Q: The target's very first residue, a methionine, lies within the site this minibinder covers. The target is a helix-turn-helix domain-containing protein from Staphylococcus chromogenes.

Target: MKLIPNKKEIRKAMIDLDLSYQGLADEVGLSRAYLSRILNDQVPESVAYNVTQALGGGITKYFKAEYTSEEVELFKEFLKSGQKKLKAN

Starting binder: MVEYFARLVERLIRAGEFEELAPELMVYYQLFRSKVRKGLASPRDIRRMGEVWQRAREAGQEAEEARAAQ

Modelled complex:
């Protein structure tokens, strides 16, 4: 799974919280320079999680996920099992 | 992470809004599986995720049984 930052949504949440890039970096335990660089590319999974925890809400608000075919297949099998029970017929 | 996943599962069970929660559920599902494959998940996290999964399955079965009984 690749996690690509939604810079617009991240910046909006930072403004709402009155949080600078330095403040966000401190919260997630990274240097400001490193955080700024990775937010222009794909982000390591632990960083994406920690940024989401700092900004609040759900991870899909701040990151677009790209999946492998195997990952999609596994989740489809999970959904099929759960949906079958939830549909009740 | 595991606690946030548990809250998503509870919302799914209570609200039945699976289509709205499924994308978020998939991301956290894959995050945890990735951590386990990389050896980065603690034994506590692995145990906790197993409990969350089991509760989700049980809740789905209970909801189905309740509808069938009504």
């Amino acid at each position: 799974m690749k996690l690509i930052p939604n810079k617009k949504e991240i910046r909006k949440a930072m403004i709402d919280l009155d949080l600078s890039y330095q403040g966000l970096a401190d919260e997630v335990g990274l240097s400001r320079a490193y955080l700024s660089r990775i937010l222009n590319d794909q982000v390591p999974e632990s960083v994406a999680y920690n940024v989401t925890q700092a900004l609040g809400g759900g991870i899909t608000k701040y990151f677009k996920a790209e999946y492998t075919s195997e990952e999609v297949e596994l989740f489809k099998e999970f959904l099929k099992s759960g949906q079958k029970k939830l549909k009740a017929n | 992470m595991v606690e946030y996943f548990a809250r998503l599962v509870e919302r799914l069970i209570r609200a039945g809004e699976f289509e709205e929660l499924a994308p978020e559920l998939m991301v956290y599902y894959q995050l945890f599986r990735s951590k386990v494959r990389k050896g980065l998940a603690s034994p506590r996290d692995i145990r906790r995720m197993g409990e969350v999964w089991q509760r989700a399955r049980e809740a789905g079965q209970e909801a189905e049984e309740a509808r069938a009984a009504q």

How should I read the trials?

A: Every structure, and every gain, loss or tie, is computed rather than measured. Each trial edits the working design, meaning the best binder so far.

Q: Binder M26, in helix 2, rests against target Y67, V72 and F75. How does M26Q affect the favourability of binding?

A: It is predicted to fall, so M26 stays. No reliable pose emerges, but a polar amide may suit this hydrophobic patch less well in this design.

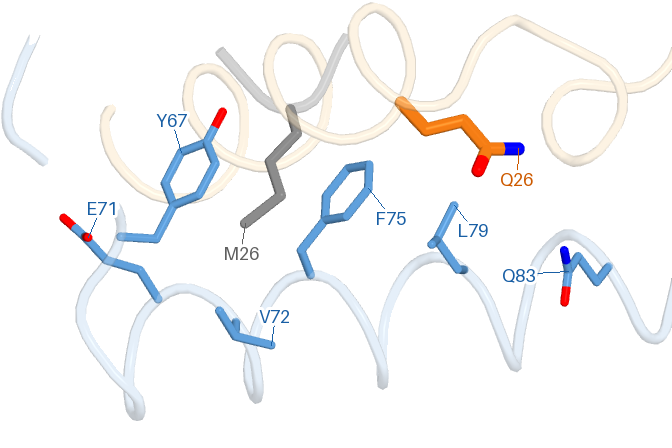
M26Q is overlaid on the earlier pose, with the old side chain gray, the new one orange and target residues, including Y67, V72 and F75, blue. The close-ups each come from a single predicted structure, whose polar contacts are dashed; only those that persist from model to model count as bonds in the text.

Q: In helix 2, Y29 grazes target F75, and Q30 meets target M1, Y67 and E71. Do Y29F and Q30H make a stronger binder?

A: Yes, stronger by prediction, and both are kept. F29 nestles among target L74, F75, F78 and L86, while H30 retains the old contacts and adds a hydrogen bond to the E71 backbone. Better hydrophobic burial, the new bond or both could be responsible.

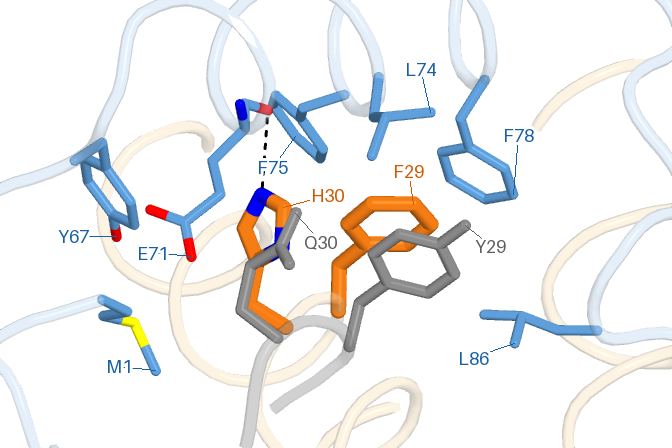
Y29F and Q30H appear with target M1, Y67, E71, L74, F75 and F78.

Q: Y4, in helix 1, brushes target G57 and G58, and F29 has those hydrophobic contacts. How do Y4S and F29V alter recognition?

A: Predicted recognition worsens greatly, with no dependable pose. Valine may be too short to replace the F29 ring, though Y4S could contribute.

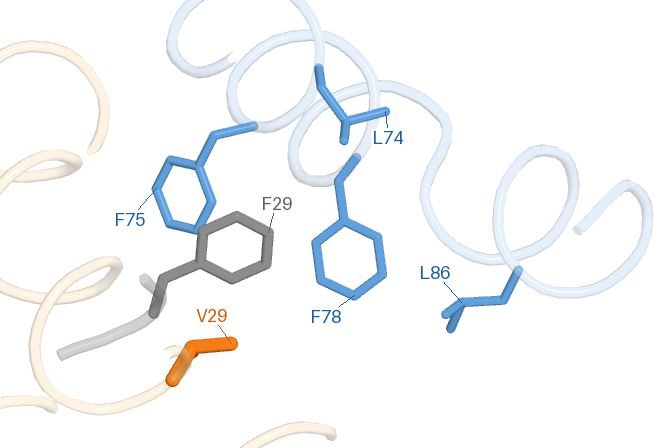
F29V is shown with target L74, F75, F78 and L86.

Q: M26 still touches target Y67, V72 and F75, and R57, in helix 3, touches target G82. Do M26Y and R57Y improve affinity?

A: No, computed affinity drops sharply, and the binder's placement is uncertain. A rigid ring might crowd the space methionine occupies, but the two effects cannot be separated.

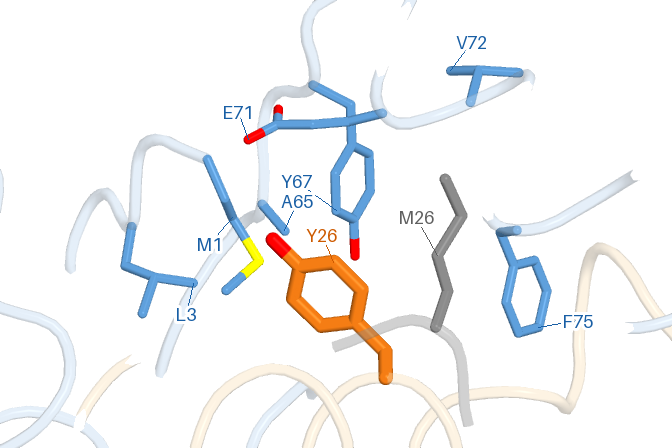
M26Y is overlaid on the earlier pose near target Y67, V72 and F75.

Q: W53, in helix 3, leans on target F78. Is the effect of W53L with M26Q, at the target's Y67 patch, positive, negative or null?

A: Strongly negative in the prediction. There is no trustworthy pose, though weakening two hydrophobic contacts at once is a plausible cause.

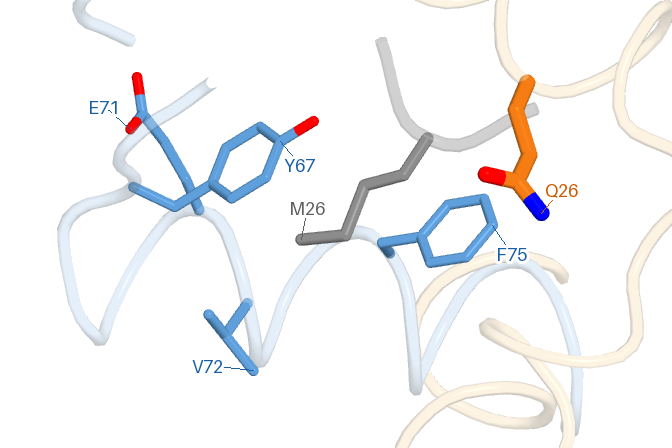
M26Q is superimposed on the earlier pose beside target Y67, E71, V72 and F75.

Q: P23, early in helix 2, only skims target T60 and Y67. What does P23E do to the favourability of binding?

A: It is predicted to rise, and E23 joins the working design. Its own contacts remain marginal. Elsewhere, binder Y4 gains target Q53, binder L8 gains target G58, and binder F18 loses target L79. Replacing proline may let the helices settle differently.

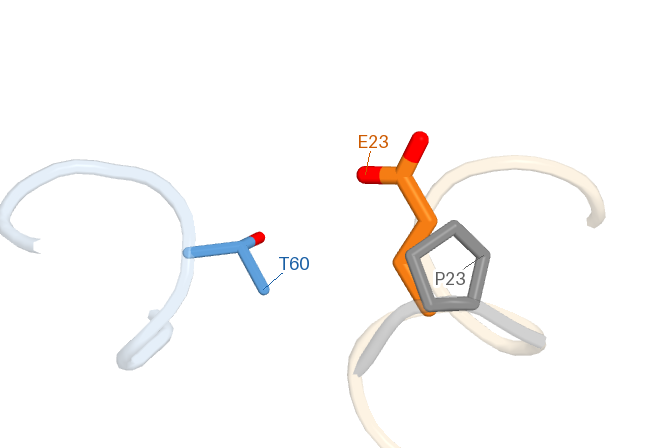
P23E is shown beside target T60.

Q: In helix 2, Y28 lies against target Y49 and I59, and R33 against target L74. Is the variant with Y28V and R33W stronger?

A: No, it is modelled as about equivalent and is not kept. V28 has no lasting contact, W33 still meets L74, and binder L31 picks up target I59, perhaps offsetting the lost ring.

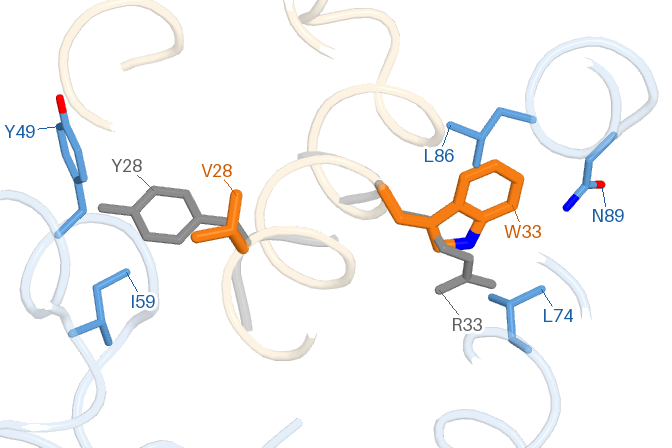
Y28V and R33W appear with target Y49, I59 and L74.

Q: The binder's own M1, in a loop, touches target Y49 and hydrogen-bonds to it through its backbone. R33 meets target L74. How do M1W and R33S change recognition?

A: Modelled recognition worsens. W1 preserves both interactions, while S33 loses L74. That loss may be the cost, though the bulky tryptophan cannot be ruled out.

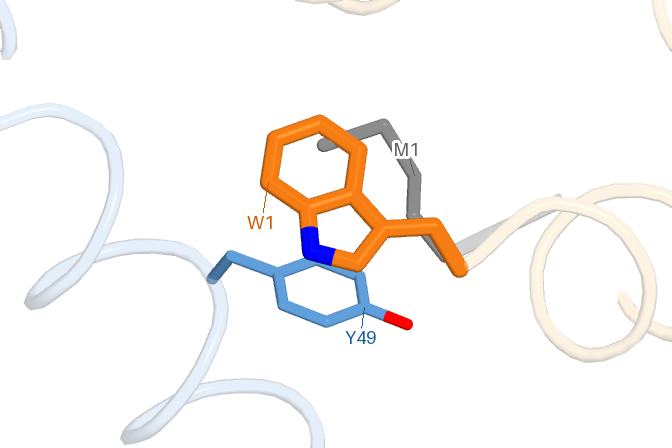
M1W is shown beside target Y49.

Q: In helix 1, L8 contacts target G58, and R11 just reaches target G57. Can you tell me whether L8K and R11H improve affinity?

A: Expected affinity drops. K8 lies along target G57 and G58, and H11 makes no stable contact. A charge may be poorly accommodated against these glycines, or the long arginine may be missed.

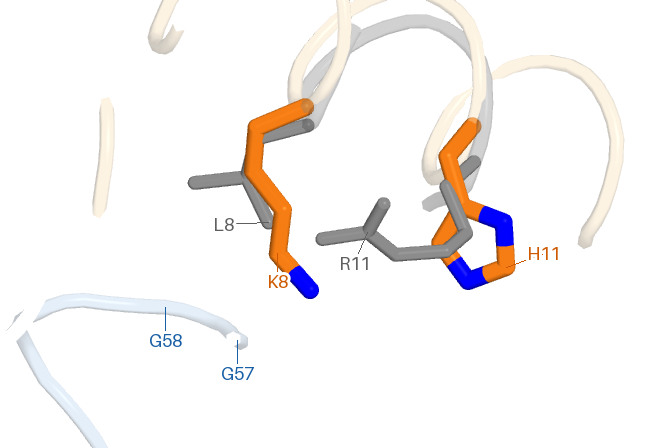
L8K and R11H appear with target G57 and G58.

Q: E24, in helix 2, sits against target G58 and T60, hydrogen-bonding to the I59 and T60 backbone and the T60 side chain. V27 touches target M1 and I59, and its backbone bonds to target Y67. Is the effect of E24Y with V27K positive, negative or null?

A: The computed effect is strongly negative, with no credible pose. Tyrosine probably cannot reproduce the glutamate's bonds, and lysine may bury a charge among hydrophobic groups.

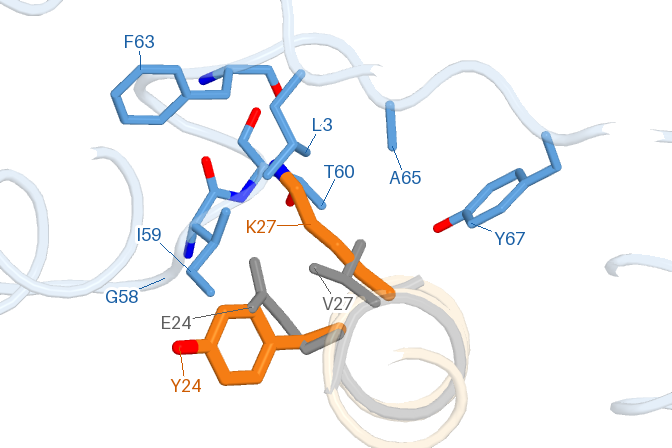
E24Y and V27K are overlaid on the earlier pose near target G58, I59, T60 and Y67.

Q: How does E24R alone, at that same hydrogen-bonding position, affect the favourability of binding?

A: It is predicted to fall steeply, leaving no settled pose. Target I59 and T60 begin a helical stretch, where exposed backbone NH groups typically welcome a negative acceptor. Arginine, a positive donor, likely cannot serve.

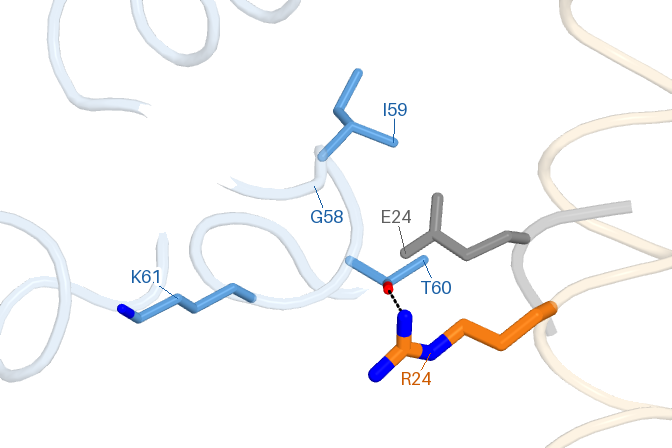
E24R is shown with target G58, I59, T60 and K61.

Q: With E24 bonded to target I59 and T60, and M26 against target Y67, V72 and F75, do E24L and M26L give a stronger binder?

A: No, a far weaker one by prediction. L24 loses the hydrogen bonds and hardly reaches I59 or T60, while L26 keeps Y67 and F75 but loses V72. The missing bonds are a likely cause, although M26L may add to it.

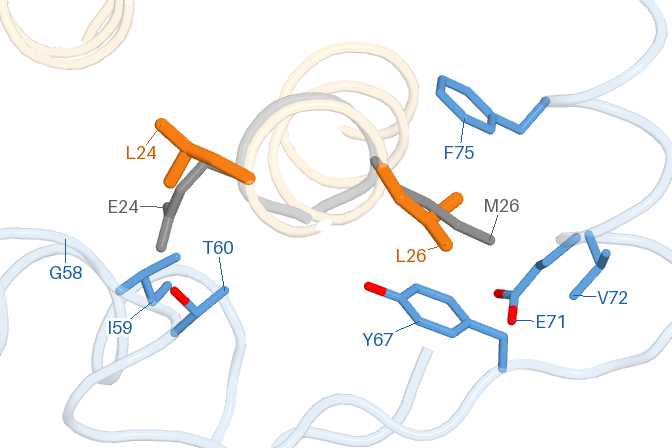
E24L and M26L appear with target I59, T60, Y67, V72 and F75.

Q: How does recognition respond to E24A and W53E, which replace the partners of target T60 and F78?

A: It is predicted to worsen greatly, and no pose is convincing. Alanine's side chain cannot hydrogen-bond, and glutamate is a poor match for a phenyl ring, so both may hurt.

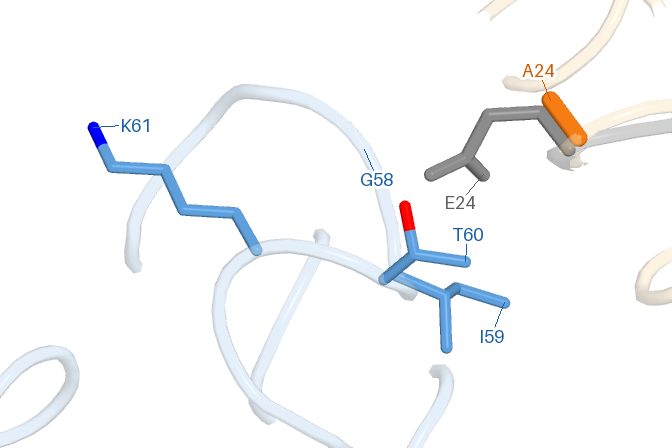
E24A is overlaid on the earlier pose near target G58, I59, T60 and K61.

Q: R33 touches target L74, and R57 target G82. Do R33V and R57M improve affinity?

A: No, computed affinity is about steady, so both arginines stay. V33 keeps L74, and M57 shifts to target L79, suggesting that neither charge is essential.

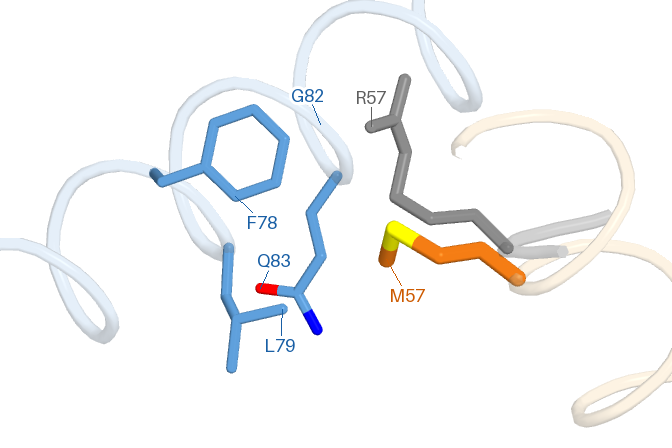
R57M is shown with target F78, L79, G82 and Q83.

Q: In helix 3, P43 has no regular target contact, and W53 meets target F78. Is the effect of P43E with W53F positive, negative or null?

A: Positive in the prediction, and both carry forward. F53 touches target F78 and L86, and binder F29 and F32 gain contact with L86 too. E43 still has no steady partner. The smaller ring may fit more snugly, or replacing proline may help indirectly.

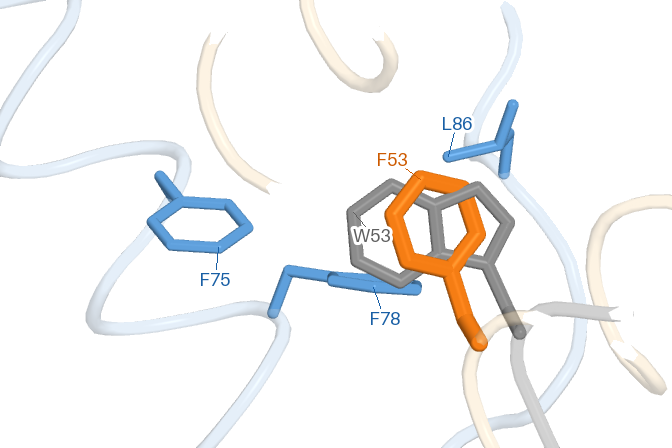
W53F appears with target F75, F78 and L86.

Q: M26 contacts target Y67, V72 and F75, while V27 contacts target M1 and I59 and bonds to Y67. How do M26Q and V27I affect the favourability of binding?

A: It is predicted to rise, and both are kept. Q26 retains Y67 and F75. I27 keeps M1 and I59 and adds target A65, but loses the backbone bond. Binder E24 now presses against target I59 and binder R57 against target L79, while binder F29 and F32 lose target L86. Since M26Q alone hurts the starting design, isoleucine's extra carbon or the intervening edits may change the balance.

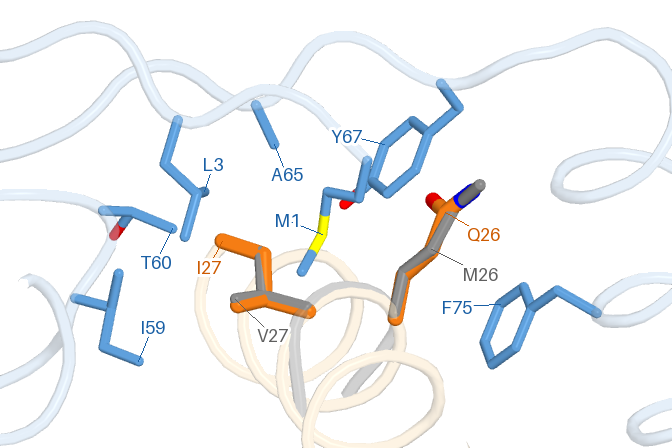
M26Q and V27I appear with target M1, I59, A65, Y67 and F75.

Q: Neither A22, in helix 2, nor G60, in helix 3, consistently touches the target. Do A22Y and G60L make a stronger binder?

A: Yes, it is modelled as stronger, and both enter the working design. Y22 reaches target F75 and L79, L60 has no steady target partner, and binder R33 loses target L74. The ring may extend the hydrophobic interface, while replacing glycine may stabilise helix 3.

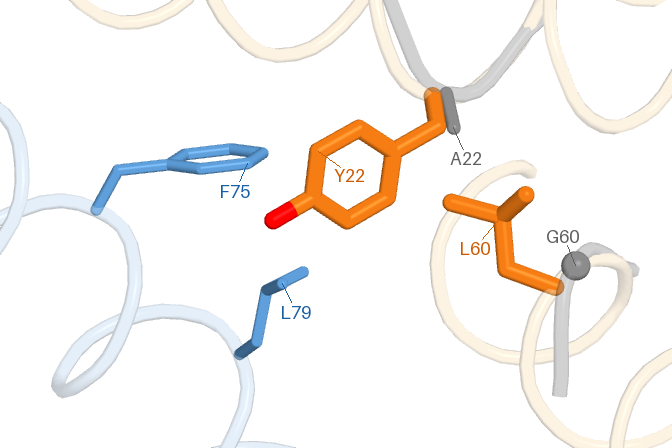
A22Y and G60L are shown with target F75 and L79.

Q: Which design is best overall?

A: This working design, which is predicted to bind far better than the start, with a confidently modelled interface.

Final binder: MVEYFARLVERLIRAGEFEELYEELQIYFHLFRSKVRKGLASERDIRRMGEVFQRAREALQEAEEARAAQ

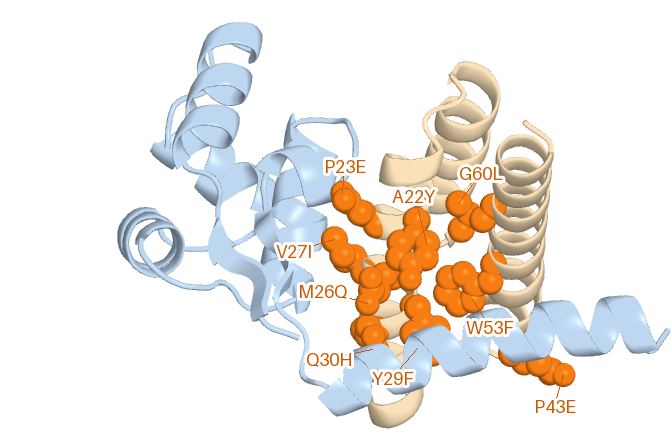
The final complex shows the target in pale blue and the binder in pale orange, with side chains that differ from the start as orange spheres.

Q: What does this target want from a binder?

A: The predictions favour an interface built around helix 2, with binder E24 accepting hydrogen bonds from target I59 and T60. They also favour aromatic rings at binder positions 22, 29 and 53, covering the target's L74, F75, F78 and L79. Between those regions, binder I27 supplies a hydrophobic branch near target M1, I59 and A65, and binder H30 bonds to the target's E71 backbone. Most of these preferences come from paired edits, so individual credit is uncertain.

Binder positions 28, 33 and 57 appear more tolerant, and Q26 seems to depend on its surroundings. The predictions argue most clearly against replacing E24. More tentatively, they disfavour removing the binder's rings at 29 and 53, placing tyrosine at 26, or putting lysine at 8 or 27.